Target, (S)-ureidoglycine aminohydrolase cupin domain-containing protein: MVKFDKKKPTQEELTKLGVKEWGTWTKEVSEFPWEYDSKETFYVLEGEAEIASEGETISFGPGDLVTCYSGLKCTWNVKKPIKKHYRFGD

Starting nanobody, numbered sequentially along the chain: EVQLVESGGGLVQPGGSLRLSCAASGFTSSIYVIAWFRQAPGKEREGVSGIVTEIDDTYYADSVKGRFTISSDNAKNTVYLQMNSLRPEDTAVYYCARIKGPSPPGIRIQDVKYWGKGTLVTVSS

This is the structural model for those sequences.
């Protein structure tokens, strides 16, 4: 089952989604486990990180729109201090 | 089902201390975000402090920084808010909340997934 994905959205898509009105999250270089009990969609502004789950790894950086679905059990690995806009929910 | 039960509220004099507890049940994960919010009479509910369990990332509102300490005891599924040097403006109903994660810096009310029923803290002479 798909647990996460990413894409490079256009500026028009970002505007329609209202990404500028989403929350803002930052995290220093670190590694931590996480379990999603709600879907998160986030747009990366700065930095670089990976999410690993069950032998799969997704890497992302500035310009990536990433979705993490409810039920994902993973490890975040922040490689460069990251800044993202985020929202939860369907 | 997830339940959050606050306790430890009461009447205390200015400069005093209280420890609030938030007992959580129905969780299937050992890592989650718990935050305390408060609502004073006539005011909007505001974030006070939050913690990501297991890794102990914490957040404090500027108004309580240095006076309040949040901590967790994962064996008991309980989060604590130690409130020291209490002031009359700390008077409020305090709510425990489960936040959708990973938690951002700062605590946003729109990110709350579950609310507790609240415990009253009164700071008065």
């Amino acid at each position: 089952m798909v647990k996460f994905d990413k894409k490079k959205p256009t500026q028009e898509e970002l505007t329609k989604l209202g990404v500028k009105e989403w929350g803002t999250w930052t995290k220093e270089v670190s590694e931590f486990p996480w379990e999603y009990d709600s879907k998160e969609t986030f747009y990366v502004l700065e930095g670089e990180a990976e999410i690993a789950s069950e032998g799969e790894t997704i890497s992302f950086g500035p310009g990536d729109l990433v979705t993490c679905y409810s039920g994902l059990k993973c490890t975040w690995n922040v490689k460069k201090p990251i800044k993202k806009h985020y929202r939860f929910g369907d | 089902e997830v339940q959050l039960v606050e306790s430890g509220g009461g009447l205390v004099q200015p400069g005093g201390s209280l420890r609030l507890s938030c007992a959580a049940s129905g969780f299937t994960s050992s890592i989650y975000v718990i935050a305390w919010f408060r609502q004073a009479p006539g005011k909007e509910r505001e974030g006070v402090s939050g913690i990501v369990t297991e890794i102990d990332d914490t957040y404090y509102a500027d108004s309580v920084k240095g006076r309040f300490t949040i901590s967790s005891d994962n064996a008991k599924n309980t989060v604590y808010l130690q409130m020291n040097s209490l002031r009359p403006e700390d008077t409020a109903v305090y709510y425990c909340a489960r936040i959708k994660g990973p938690s951002p810096p700062g605590i946003r009310i729109q990110d709350v997934k579950y609310w507790g029923k609240g415990t009253l803290v009164t700071v008065s002479s």

Every structure and effect described here was computed, and none has been confirmed by experiment.

## Trial 1

Within the binder, I31G in CDR1 with P105V and R108I in CDR3 sharply decreased predicted affinity. I31 had rested against target P33, W34 and E35, P105 against target W25, and R108 had touched target G23 and hydrogen-bonded to target Y86. The variant could not be placed reliably, and no single substitution could be blamed. The starting sequence remained the working design.

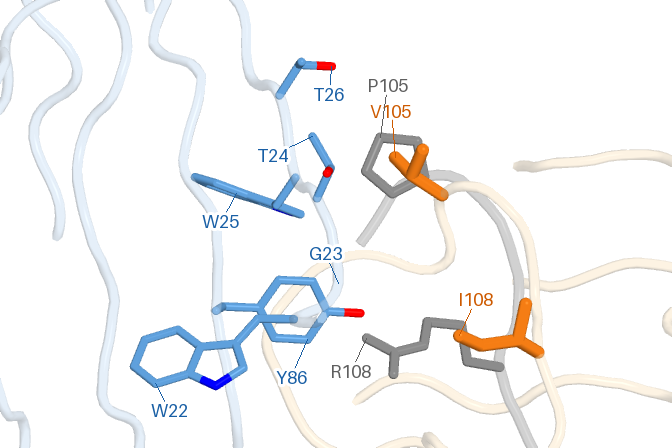
P105V and R108I near target G23, W25 and Y86, with old side chains gray, new ones orange and target residues blue. These views use one predicted model apiece and draw its polar contacts as dashes; the text follows the consensus of the predictions, so the two can differ.

## Trial 2

As far as binding the target went, K113Q in CDR3 was predicted to be detrimental. The lysine had formed a salt bridge with target D37 and hydrogen bonds to its backbone and to target S38. Glutamine cannot supply the positive charge, which may explain why no dependable pose emerged. K113 stayed.

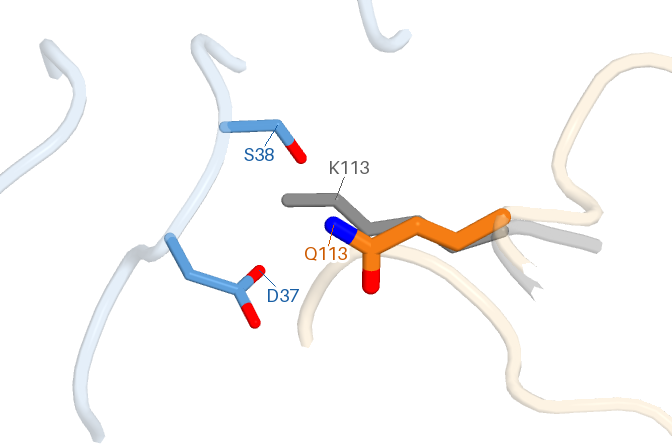
K113Q beside target D37 and S38.

## Trial 3

In silico, V33T in CDR1 left affinity about unchanged. Valine had packed against target W34, whereas the similarly sized but more polar threonine only grazed it. That contact apparently tolerated some loosening, but the substitution was not adopted.

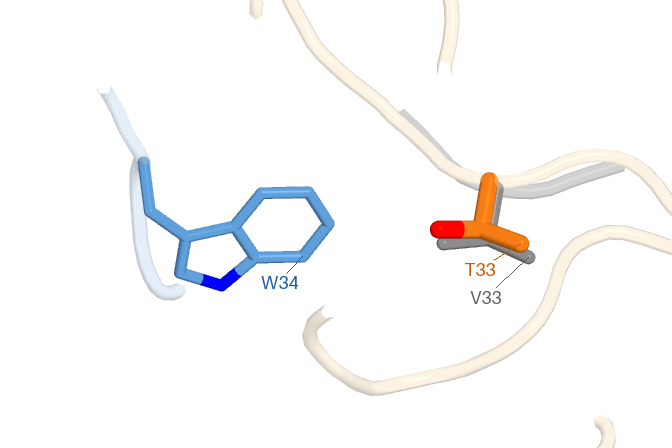
V33T beside target W34.

## Trial 4

Together, E54L in CDR2 and P102L in CDR3 increased predicted affinity. Position 54 went from no lasting contact to brushing target P33. L102 kept the proline's contacts with target W25 and W34 and exchanged target Y36 for F32 and W76, while binder D111 reached target F88. Leucine plausibly suited this aromatic patch, though neither substitution was tested alone. Both entered the working design.

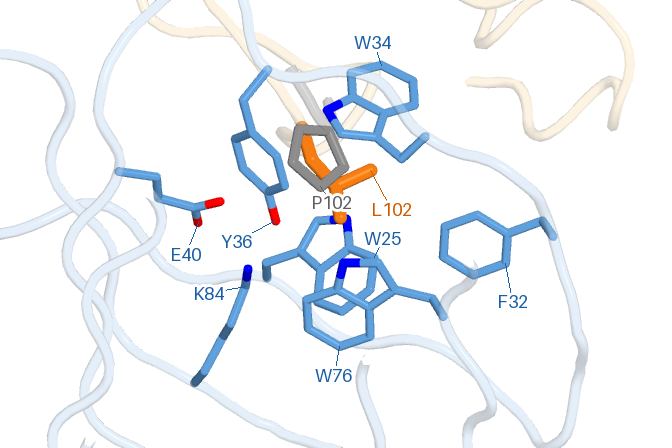
P102L among target W25, F32, W34, Y36 and W76.

## Trial 5

For target binding, S103A with Q110V, both in CDR3, was predicted to be beneficial. Alanine lay against target Y86 and F88, as serine had by then, and position 110 made no persistent contact before or after. Binder K113 gained packing against target D37. These small differences did not clearly explain the improvement. Both substitutions were kept.

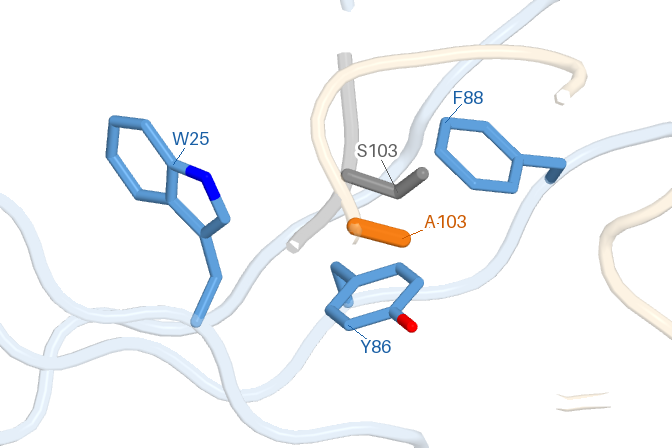
S103A near target W25, Y86 and F88.

## Trial 6

In silico, I31T with P105N lowered affinity greatly, leaving no trustworthy pose. I31 had covered target P33 and W34, but P105 no longer touched the target consistently. Threonine may have weakened a hydrophobic contact, or the proline may have been holding CDR3 in shape. The pair was discarded.

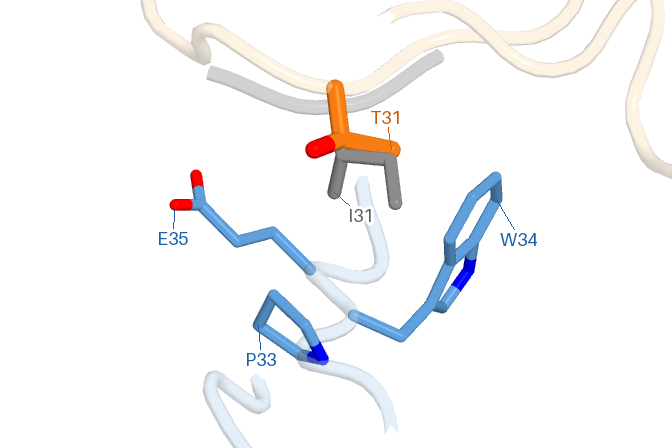
I31T near target P33, W34 and E35, with the variant laid onto the earlier design's pose.

## Trial 7

Combining V52T and I55L in CDR2 with P105N steeply decreased predicted affinity. V52 had skimmed target W34 and I55 had leaned on target F32, but the variant's position was unresolved. All three variants replacing P105 had now behaved this way, suggesting a structural role for it, although other substitutions always accompanied the change. Nothing was carried forward.

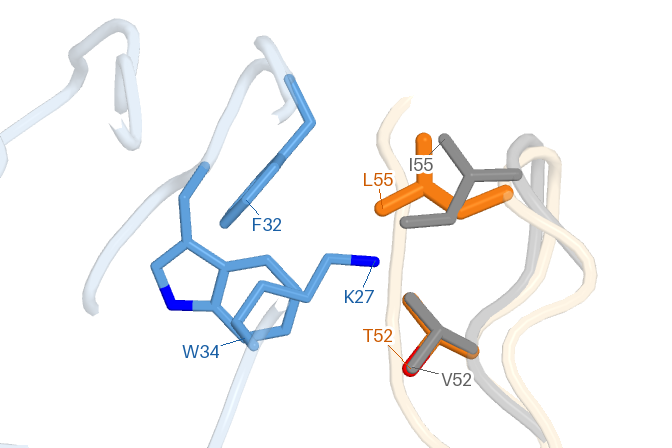
I55L and V52T near target K27, F32 and W34, with the variant laid onto the earlier design's pose.

## Trial 8

As for binding, I31T with I55L was predicted to be detrimental. T31 held on to target W34 but lost P33, and L55 still met target F32. Reduced hydrophobic coverage was a possible cause. The pair was rejected, but its intact pose strengthened the suspicion about P105N in the previous two trials.

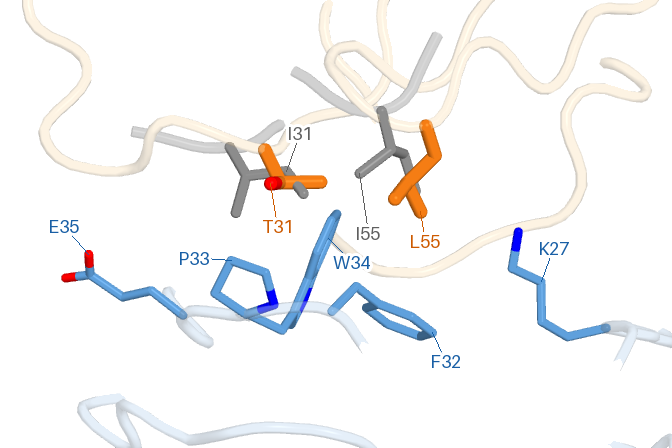
I31T and I55L near target F32, P33 and W34.

## Trial 9

In silico, the CDR3 substitutions K100R, P104T and G106D raised affinity. R100 kept the lysine's packing against target S38 and F88 and added a hydrogen bond to S38. Position 104 traded packing against target W25 for a backbone hydrogen bond to it. Position 106, previously unengaged, hydrogen-bonded to the backbone of target T24 and, through its own backbone, to target Y86.

The new bonds probably outweighed binder D111's lost packing against target Y86. All three substitutions joined the working design.

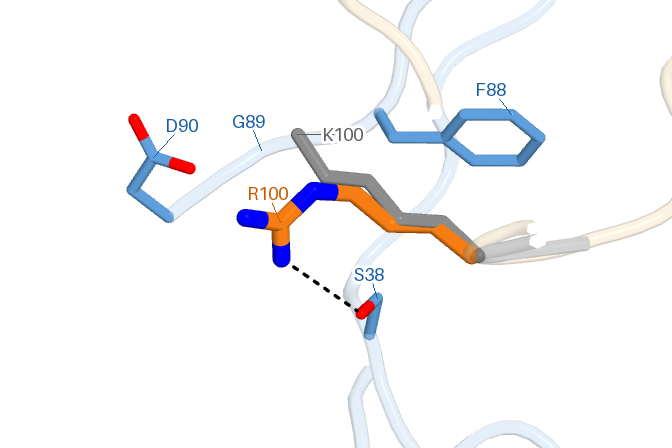
K100R beside target S38 and F88.

## Trial 10

Within the binder, I55L, L102Q and T104I greatly decreased predicted affinity. L55 stayed against target F32, and binder V52 gained packing on target W34. Q102 still contacted target W25, F32 and W34, adding a backbone hydrogen bond to W25, while I104 lost the threonine's bond to that residue. A polar amide among aromatic rings may have been costly, as may the loosening at 104. None was retained.

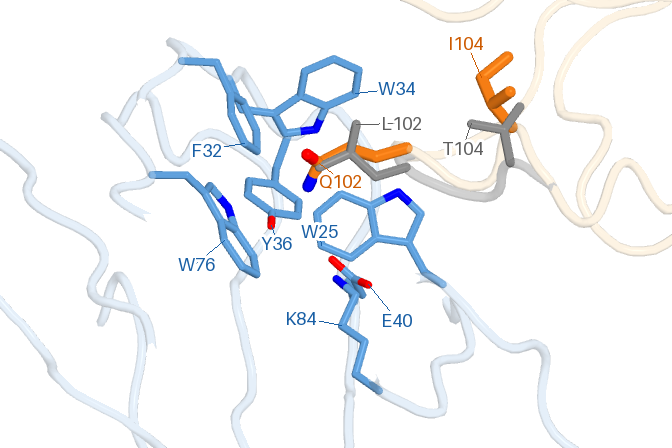
L102Q and T104I near target W25, F32 and W34.

## Trial 11

As far as binding went, G101E in CDR3 was predicted to be beneficial. Glycine had only brushed target W34 and F88. Glutamate packed against target W25, Y86 and F88, hydrogen-bonded to W25 and formed a salt bridge with target K84, apparently offsetting the nearby negative charge of target E40.

Binder T104 gained a backbone-to-backbone bond with target T24, and binder V52 and D111 gained packing against target W34 and Y86, respectively. Binder R100 lost packing against target S38, and L102 against target W25 and F32. G101E was carried forward.

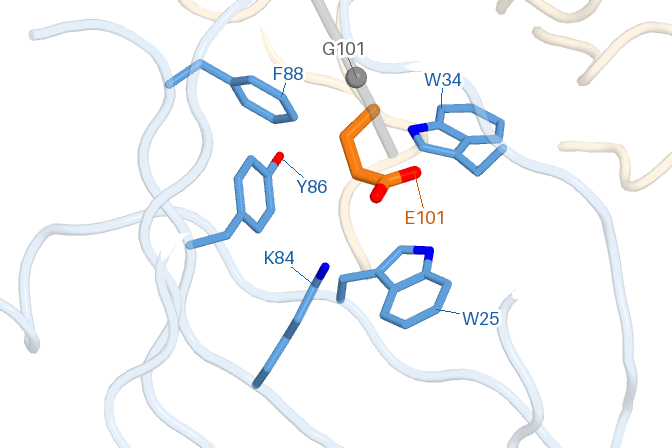
G101E among target W25, K84, Y86 and F88.

## Trial 12

In silico, S29R in CDR1 lowered affinity drastically. Serine had sat against target E35, and although arginine offered a complementary charge, no credible complex formed. There may have been too little room for a long side chain. S29 stayed.

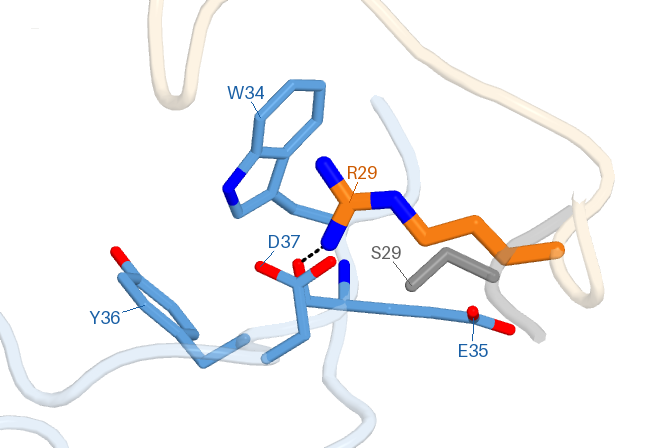
S29R near target W34, E35 and D37.

## Trial 13

The CDR3 pair R100G and A103F sharply decreased predicted affinity and left the pose uncertain. Glycine removed the side chain that had hydrogen-bonded to target S38 and rested on F88. Phenylalanine added bulk where alanine had fitted against target Y86. Either could have been responsible, and both were dropped.

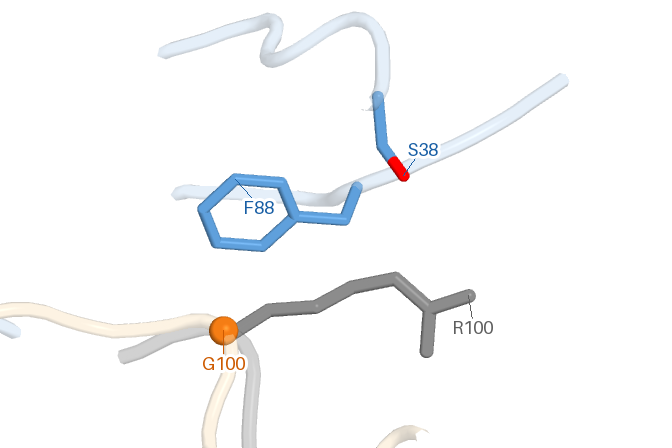
R100G beside target S38 and F88.

## Trial 14

For binding, T28Y in CDR1 with D111F in CDR3 was predicted to be severely detrimental. T28 had made only glancing contact with target E35, whereas D111 had packed against and hydrogen-bonded to target Y86. Phenylalanine cannot make that bond, one possible reason the variant found no convincing placement. Neither substitution was kept.

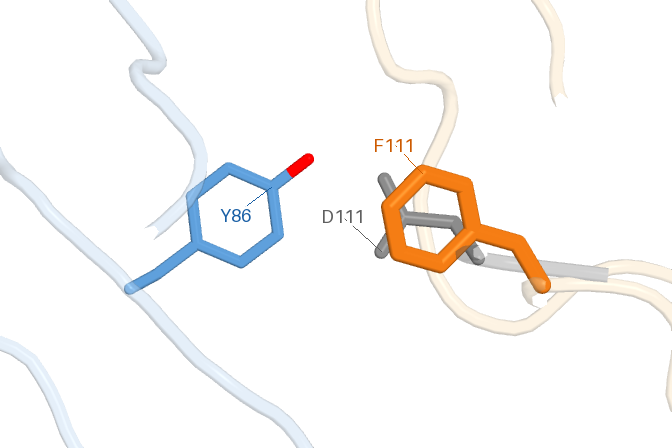
D111F beside target Y86.

## Trial 15

In silico, D57Y in CDR2 with E101T lowered affinity greatly. Y57 merely lay against target K27, where aspartate had formed a salt bridge. T101 touched only target F88, losing K84, W25 and Y86. Binder I55, A103 and T104 also lost contacts, although I31 and L102 gained some. Removing both lysine pairings probably contributed, and the working design stood.

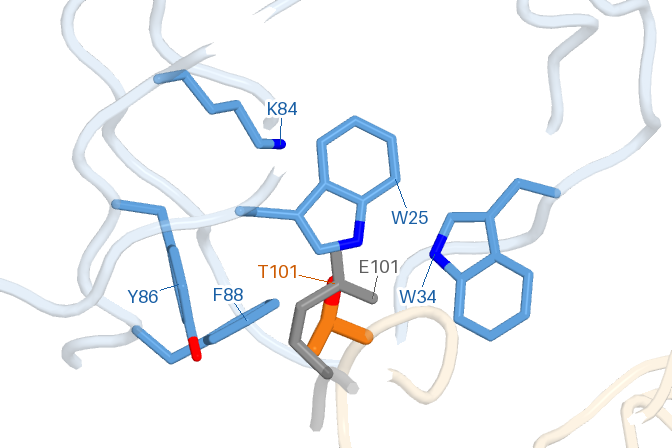
E101T near target W25, K84, Y86 and F88.

## Trial 16

Within the binder, S29M with I55L steeply decreased predicted affinity. S29 had contacted target E35 and I55 target F32, but the variant had no well-defined pose. Because I55L had been compatible with a pose before, crowding at 29 seemed the likelier cause, echoing S29R. Both were rejected.

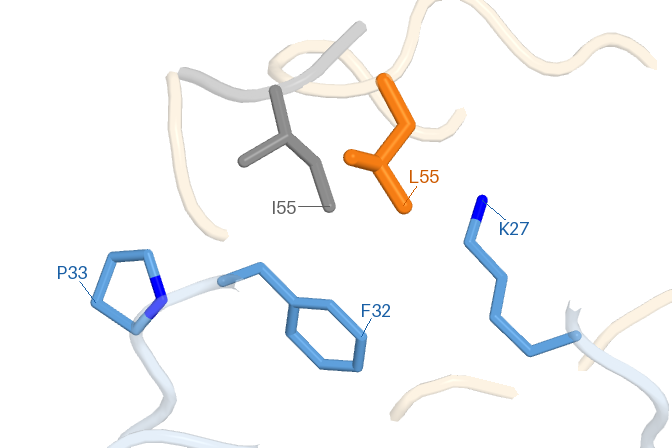
I55L near target K27, F32 and P33.

## Trial 17

As for binding, V33F with E101V was predicted to be strongly detrimental. Despite its size, F33 scarcely reached target W34. V101 still packed against target W25, Y86 and F88 but lost the hydrogen bond and salt bridge, suggesting that packing alone was insufficient there. Binder L102 gained contacts while V52, A103 and T104 lost some. Neither substitution was adopted.

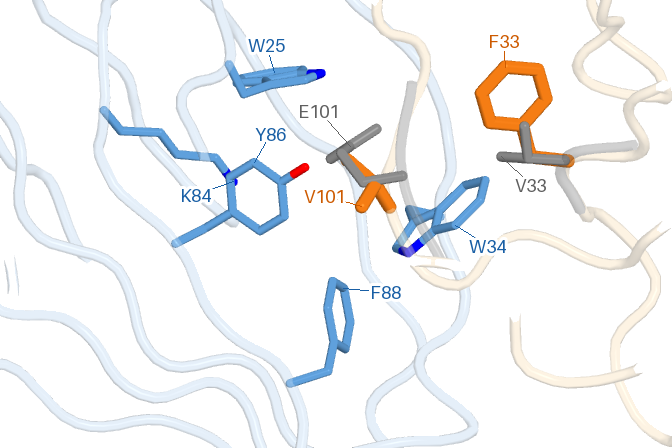
E101V and V33F near target W25, W34, K84, Y86 and F88.

## The resulting design

The best design overall came from trial 11 and carried E54L, K100R, G101E, P102L, S103A, P104T, G106D and Q110V. Its interface was modelled with confidence, and its predicted binding was far better than that of the starting nanobody.

Final sequence: EVQLVESGGGLVQPGGSLRLSCAASGFTSSIYVIAWFRQAPGKEREGVSGIVTLIDDTYYADSVKGRFTISSDNAKNTVYLQMNSLRPEDTAVYYCARIRELATPDIRIVDVKYWGKGTLVTVSS

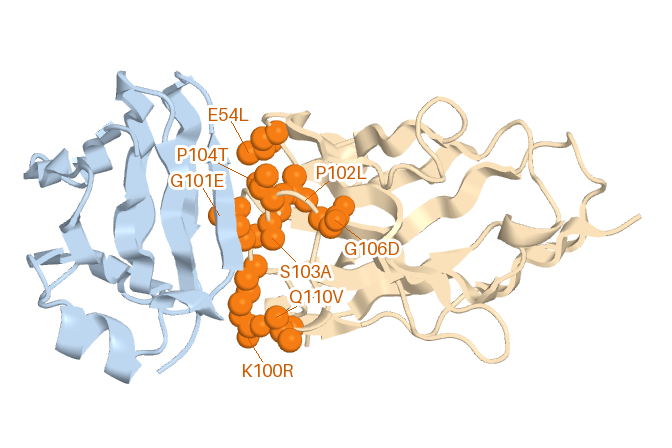
The whole final complex, with the target pale blue, the binder pale orange and side chains that differ from the start as orange spheres.

The predictions favored a binder that covered the target's aromatic strand residues and paired with the charges around them. Glutamate at binder 101 met target K84, W25, Y86 and F88, and lysine at binder 113 met target D37 and S38. Single substitutions supported both choices. Binder D57 and R98 supplied further salt bridges to target K27 and D37, while binder R100, T104 and D111 hydrogen-bonded to target S38, T24 and T26, and Y86, respectively.

Aliphatic side chains at binder 31, 33, 52 and 55 covered the target stretch from F32 to W34, although 33 also tolerated threonine. The models favored keeping binder 29 small and, less certainly, retaining a small residue at 103, leucine at 102 and proline at 105. They argued against long side chains at 29 and against giving up the charged partners of the target's lysines and D37.